# Editing a nanobody against a Bacillales transcriptional regulator

The target was a predicted transcriptional regulator from Bacillales with HTH and PUA-like domains.

Target sequence, possibly a single domain: MQNEIFISIKPVYCKKIKERKKLNEFRNYKPKNQIKRFWIYESSPTSALKYIADVSLPIEYPNKVEELADGDDRFNNGENGKYAFYIERLFQLEIPIELKELKSDFSFTPPQGFAYTSTYPNLVDFVENKIRLNRVF

Starting nanobody, numbered sequentially rather than by an antibody scheme: QVQLVESGGGLVQPGGSLRLSCAASGFTFSIAVMNWYRQVPGQGLEWVTSIFTDGSTYYADSVKGRFTVSRDNPKSTVSLQMNSLKPEDTGVYYCMAVEQLRGARFHWGQGTQVTVSS

Modelled complex:
Amino acid sequence: MQNEIFISIKPVYCKKIKERKKLNEFRNYKPKNQIKRFWIYESSPTSALKYIADVSLPIEYPNKVEELADGDDRFNNGENGKYAFYIERLFQLEIPIELKELKSDFSFTPPQGFAYTSTYPNLVDFVENKIRLNRVF
Amino acid sequence: QVQLVESGGGLVQPGGSLRLSCAASGFTFSIAVMNWYRQVPGQGLEWVTSIFTDGSTYYADSVKGRFTVSRDNPKSTVSLQMNSLKPEDTGVYYCMAVEQLRGARFHWGQGTQVTVSS
């Protein structure tokens, strides 16, 4: 499906998302298709596929988000991306898939922007059929 | 017009209990995700708990096992049972509703003070 993407997020921000200290993911772009789900690769030092998030349709600057959490005020000032995706739900892979395995078993390259999940159908199938997801919120 | 009105705050000794309530009006309560946040002195605004439209509940690690959120859709109310209260639970507790429309729509209450002190 072309409504789900892989993205890379730094560990500090993943922690904030999990603790609901960061409610929106901010990007300078939006994919052509409407996106409902982020597959989150947590970047170095963790270097693993670790979360799946359900997201809202994005708010585009200069429309504003509610100023509740990390990055919201900067977004509203035009200083933190052009699109804000509210994170509605978060799932954590019970067993994260580390970069070594992502590369060797699935030919996965962590995205610098994003990649549609359709780019990695075997990885998607593996996660959906072999990995338990624990709902964080 | 949207209103969220919290009640039930107060002063309690450590180990005590309080039950907060939030009465909602002016929006479709049954399709909103209901949340409790707290403003803790010196720490900023902190998420406490959420109860989703399907009744599922989620809690911050700091309150798991001590706090229980519930909702009553016919009465448009959400409640927070707070047990085994600690001084670090002191703060202003806010009820917040999220309508999951394009860009999410947020509604806030005015807050109720909870003070845990001997």

Every structure and every verdict on binding below came from computation, not from experiment.

## CDR1 and target Arg20

The first variant, Asn35Ala in the binder's CDR1, ranked far lower than the starting design, which remained the baseline. Asn35 had only grazed target Arg20, yet with alanine there the nanobody could not be placed reliably on the target. So faint a contact did not explain the result; the amide may instead have supported neighbouring binder side chains.

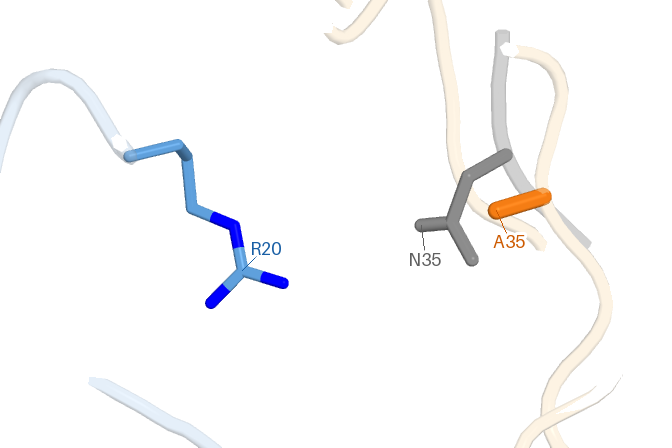
Binder edit Asn35Ala beside target Arg20, with the old side chain in gray, the new one in orange and the target in blue. These views use one predicted model apiece and draw its polar contacts as dashes; the discussion ignores those that don't recur across predictions.

## The CDR2 and CDR3 surfaces

Phe52Asp + Phe106Arg was predicted to diminish binding sharply. In the baseline, Phe52 of CDR2 lay against target Arg89 and Phe137, while Phe106 of CDR3 covered target Glu66, Leu68 and Tyr86. No dependable complex emerged once both rings became charged groups. Lost nonpolar packing was a plausible cause, but neither edit could be blamed individually.

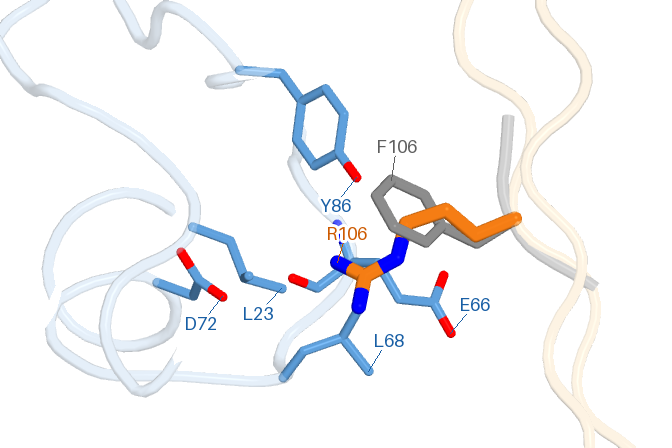
Phe106Arg, overlaid on the baseline pose, near target Glu66, Leu68 and Tyr86.

Arg102Glu, in CDR3, ranked about level with the baseline and was not kept. Glutamate rested on target Leu57 just as arginine had. Both residues have methylene groups that can meet a leucine, which suggested that the sign of the charge mattered little in this setting.

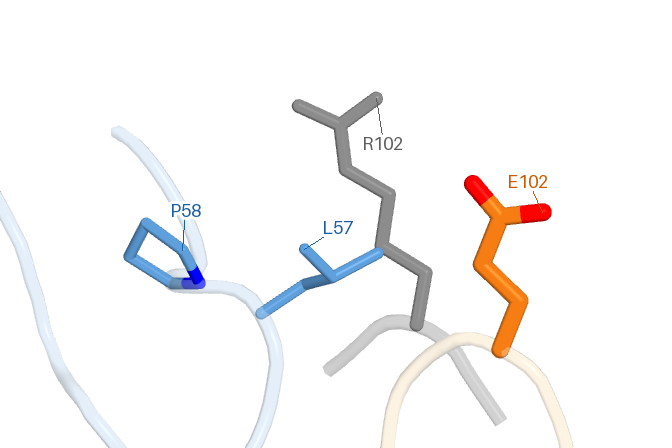
Arg102Glu beside target Leu57 and Pro58.

Tyr58Lys + Val98Thr + Arg102Gly + Phe106Leu ranked far lower and gave no trustworthy binding geometry. Tyr58 of CDR2 had hydrogen-bonded to target Arg135 and lain along the strand from Arg135 to Phe137, so lysine would have put a positive charge near an arginine. The CDR3 edits made the partner of target Tyr86 more polar, removed the side chain on target Leu57 and shrank the one on target Leu68. Any of these could have contributed.

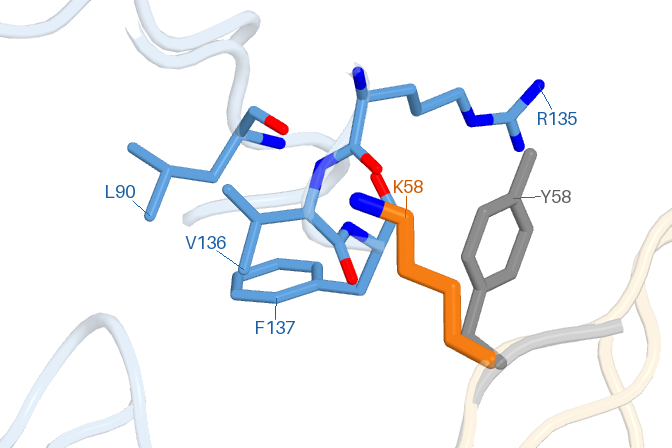
Tyr58Lys, overlaid on the baseline pose, with target Arg135, Val136 and Phe137.

The combination Phe52Asp + Thr57Pro + Val98Phe + Phe106Pro was predicted to diminish binding greatly, and its placement was uncertain. It removed the binder's rings at 52 and 106 and added bulk where Val98 had met target Tyr86. Binder Thr57 had made no lasting contact, but proline there or at 106 might have distorted the backbone.

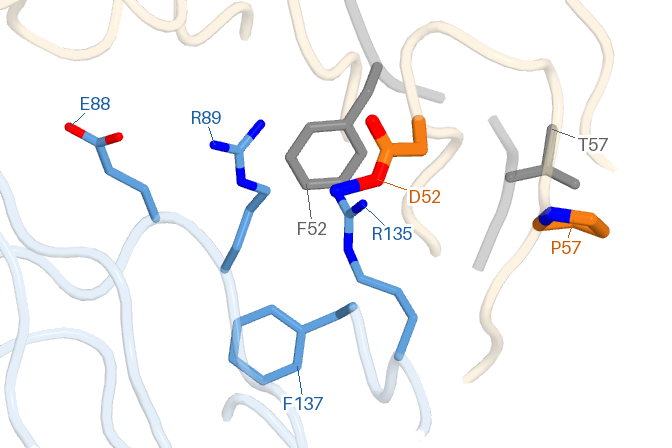
Phe52Asp + Thr57Pro with target Glu88, Arg89, Arg135 and Phe137.

Tyr58Ser + Gln100Ser + Ala104Arg + Phe106Leu also ranked far lower, with no credible docked arrangement. Binder Gln100 had leaned on target Glu88, and Ala104 on target Tyr86. Serine was perhaps too short to replace either Tyr58 or Gln100, and arginine too large for the alanine's space. The starting design was still the baseline.

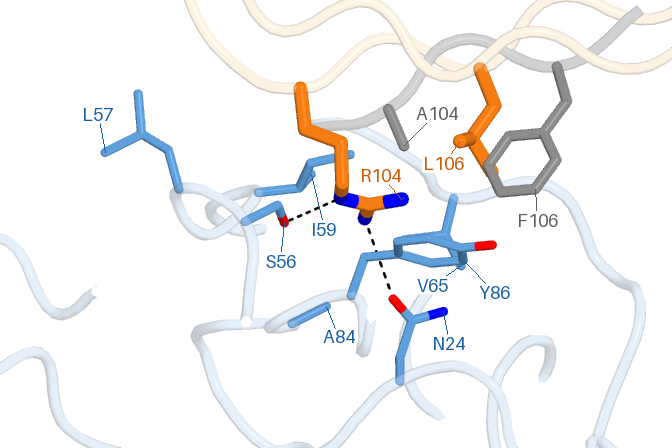
Ala104Arg + Phe106Leu among target Leu57, Ile59, Val65 and Tyr86.

## The target's terminal strand and the Leu68 loop

Phe52Val + Ser56Phe + Val98Ile + Gly103Ala was predicted to boost binding, and all four edits entered the baseline. In CDR2, Ser56 had merely brushed target Arg135, whereas Phe56 spread across Arg135, Val136 and Phe137. Binder Tyr58 gave up its hydrogen bond to Arg135 and its packing on Arg135 and Val136, and picked up target Arg20.

The other edited positions lost contact. Val52 only skimmed target Arg135, Ile98 hardly reached target Tyr86, and Ala103 lacked even the glycine's slight touch on target Leu57. The new ring on the strand was therefore the likeliest source of the gain, although no variant isolated it.

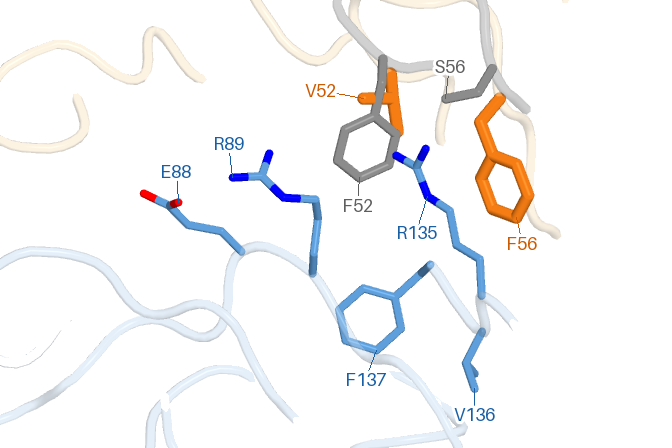
Phe52Val + Ser56Phe with target Arg89, Arg135, Val136 and Phe137.

Phe56Ser + Leu101Ile + Ala103Gly + Ala104Pro ranked far lower than this new baseline and could not be positioned with confidence. Of the binder residues edited, only Phe56 had been in steady contact with the target. That fitted a role for its ring on the strand, though a change in CDR3 shape, especially from proline, was another possible cause.

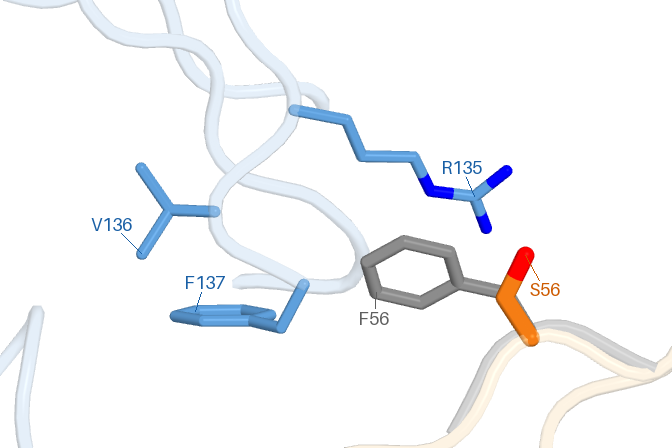
Phe56Ser, overlaid on the baseline pose, beside target Arg135, Val136 and Phe137.

Asp54Asn + Phe56Leu + Tyr58Arg + Phe106Leu was predicted to diminish binding severely, leaving no reliable complex to inspect. Asparagine removed the charge with which Asp54 of CDR2 had formed a salt bridge to target Arg135. Arginine replaced a ring that had lain on target Arg20 and Phe137, possibly causing repulsion, and both leucines offered less flat surface than phenylalanine.

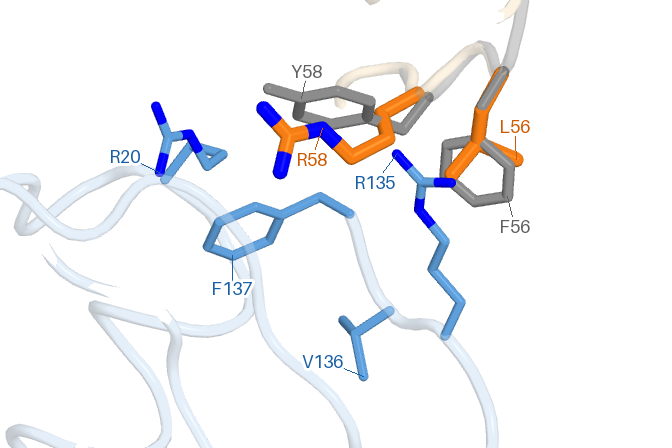
Tyr58Arg + Phe56Leu, overlaid on the baseline pose, with target Arg20, Arg135, Val136 and Phe137.

Arg102Trp + Phe106Ala, both in CDR3, ranked far lower, and the binding mode was unresolved. Alanine could hardly have covered target Glu66 and Leu68 as Phe106 had. The bulky indole, replacing an arginine that had rested on target Leu57, may have failed to compensate or done harm of its own.

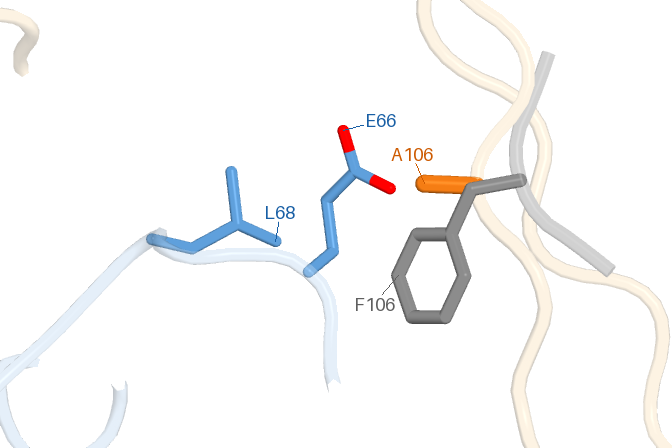
Phe106Ala beside target Glu66 and Leu68.

## Around target Arg89 and Arg135

The single edit Val52Asp was predicted to boost binding greatly and was carried forward. Where valine had scarcely reached target Arg135, aspartate formed salt bridges with both Arg89 and Arg135. Elsewhere, binder Arg102 gained a backbone-to-backbone hydrogen bond with target Leu57, and Ala104 settled on target Tyr86. Charge pairing probably drove the gain. Asp52 had appeared in two much poorer variants, but both lacked Phe56 and had lost Phe106, a reminder that a combination says little about any one of its edits.

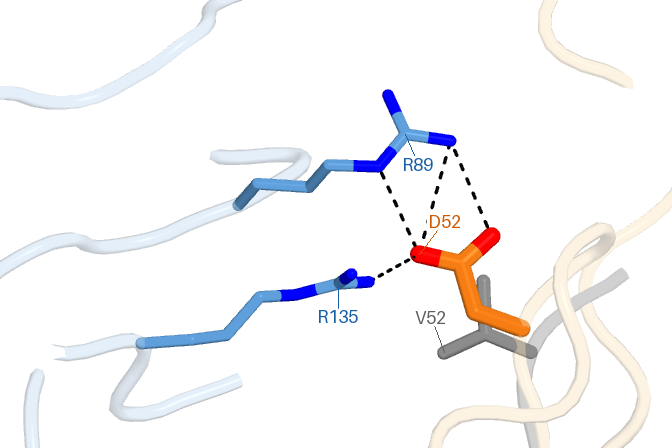
Val52Asp with target Arg89 and Arg135.

Against the Asp52 baseline, Phe56Leu + Tyr58Lys + Gln100Arg + Phe106Trp ranked far lower and yielded no convincing complex. Binder Gln100 had touched target Glu88 and hydrogen-bonded to Arg89, which an arginine might instead have repelled. The variant also lost both CDR2 rings from the terminal strand, so it could not show whether tryptophan alone would fit at 106.

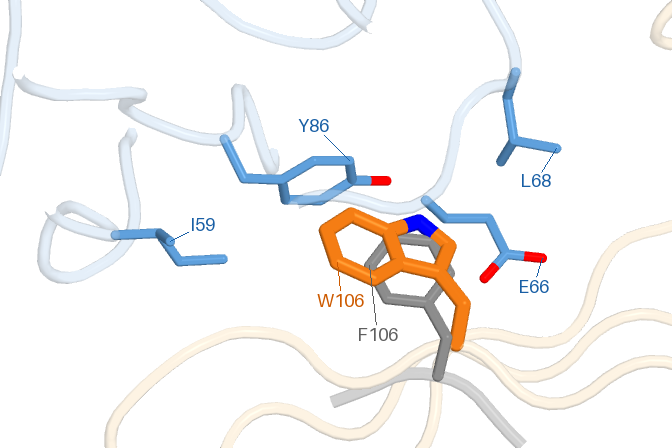
Phe106Trp among target Ile59, Glu66, Leu68 and Tyr86.

Gln100Tyr + Phe106Leu was predicted to diminish binding steeply. Although CDR2 was intact, the nanobody had no well-defined placement. Tyrosine removed the amide that had bonded to target Arg89, and leucine removed the ring lying on target Glu66, Leu68 and Tyr86. Either loss might have been responsible.

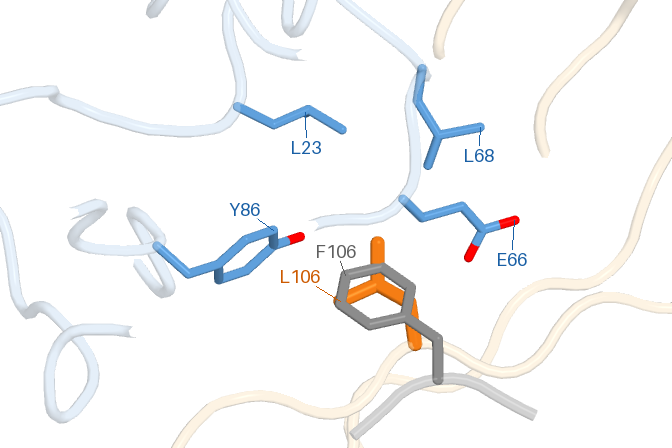
Phe106Leu among target Leu23, Glu66, Leu68 and Tyr86.

## CDR2 between target Phe137 and Lys18

Asp52Phe + Arg102Glu ranked higher and became the baseline. Binder position 52 exchanged its salt bridges for packing on target Phe137, while Glu102 stayed on target Leu57 without the backbone hydrogen bond. Binder Tyr58 gained a hydrogen bond to the backbone of target Lys18 and contact with Val136. The rings at 52, 56 and 58 now all met Phe137, and this cluster may have outweighed the lost charge pairs. Arg102Glu had been neutral alone, but in a different background, so its share remained unknown.

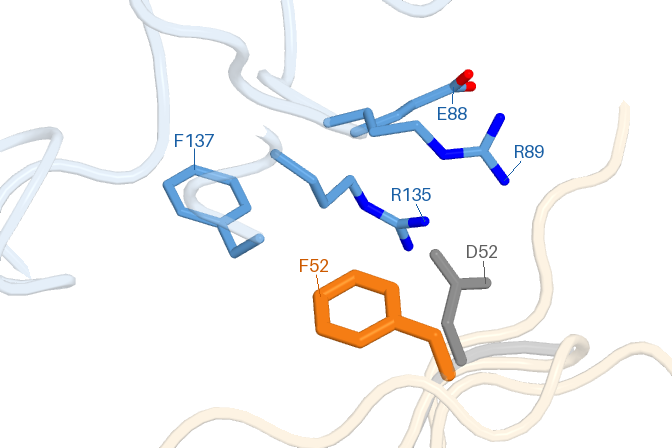
Asp52Phe with target Glu88, Arg89, Arg135 and Phe137.

Phe52Pro + Tyr58Leu ranked far lower and was set aside. Pro52 lost target Phe137 and only grazed Arg135. Leu58 kept Phe137 but lost target Arg20 and Val136, and had no hydroxyl to offer the Lys18 backbone. Even the binder's unedited Phe56 slipped off Val136, suggesting that the CDR2 rings had supported one another.

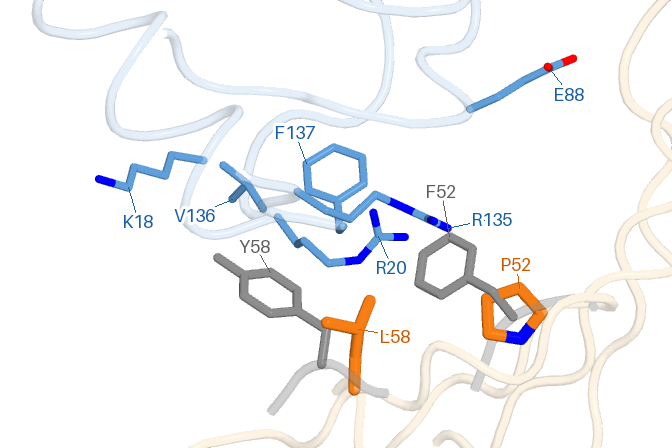
Tyr58Leu + Phe52Pro with target Lys18, Arg20, Arg135, Val136 and Phe137.

## The whole interface

The best design was the one produced by Asp52Phe + Arg102Glu, and it ranked far higher than the start. With position 52 back at phenylalanine, its net edits were Ser56Phe + Val98Ile + Arg102Glu + Gly103Ala.

Final sequence: QVQLVESGGGLVQPGGSLRLSCAASGFTFSIAVMNWYRQVPGQGLEWVTSIFTDGFTYYADSVKGRFTVSRDNPKSTVSLQMNSLKPEDTGVYYCMAIEQLEAARFHWGQGTQVTVSS

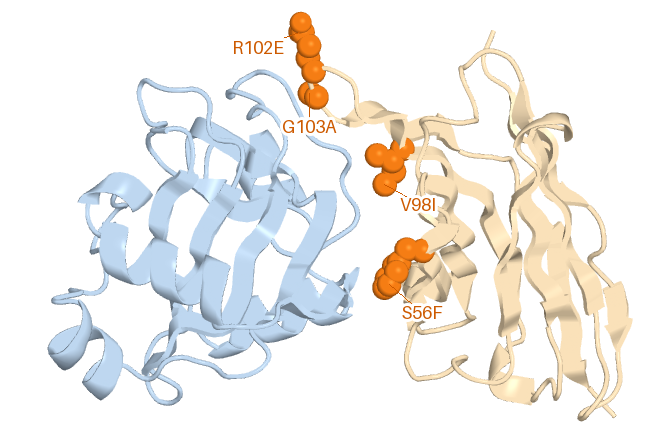
The final complex, with the target in pale blue, the binder in pale orange and the side chains that differ from the start as orange spheres.

The predictions favored an aromatic CDR2 against the target's Arg135 to Phe137 strand: Phe56 along it, Tyr58 reaching across to target Lys18 and Arg20, and an acidic Asp54 beside them to pair with Arg135. Binder position 52 could use either aspartate for the target's arginines or phenylalanine for Phe137, the latter ranking highest in company with Glu102.

Elsewhere, the favored design kept binder Phe106 and framework Trp108 on target Glu66 and Leu68, with framework Tyr37 also on Leu68. It placed Gln100 by target Glu88, a small Ala104 on target Tyr86, and a long side chain at 102, where either charge was tolerated, on target Leu57.

The predictions argued against Asn35Ala and against replacing binder Phe56, Tyr58, Gln100 or Phe106. Every variant that changed one of those four ranked far lower, even with leucine standing in for a ring, although each such change came with other edits.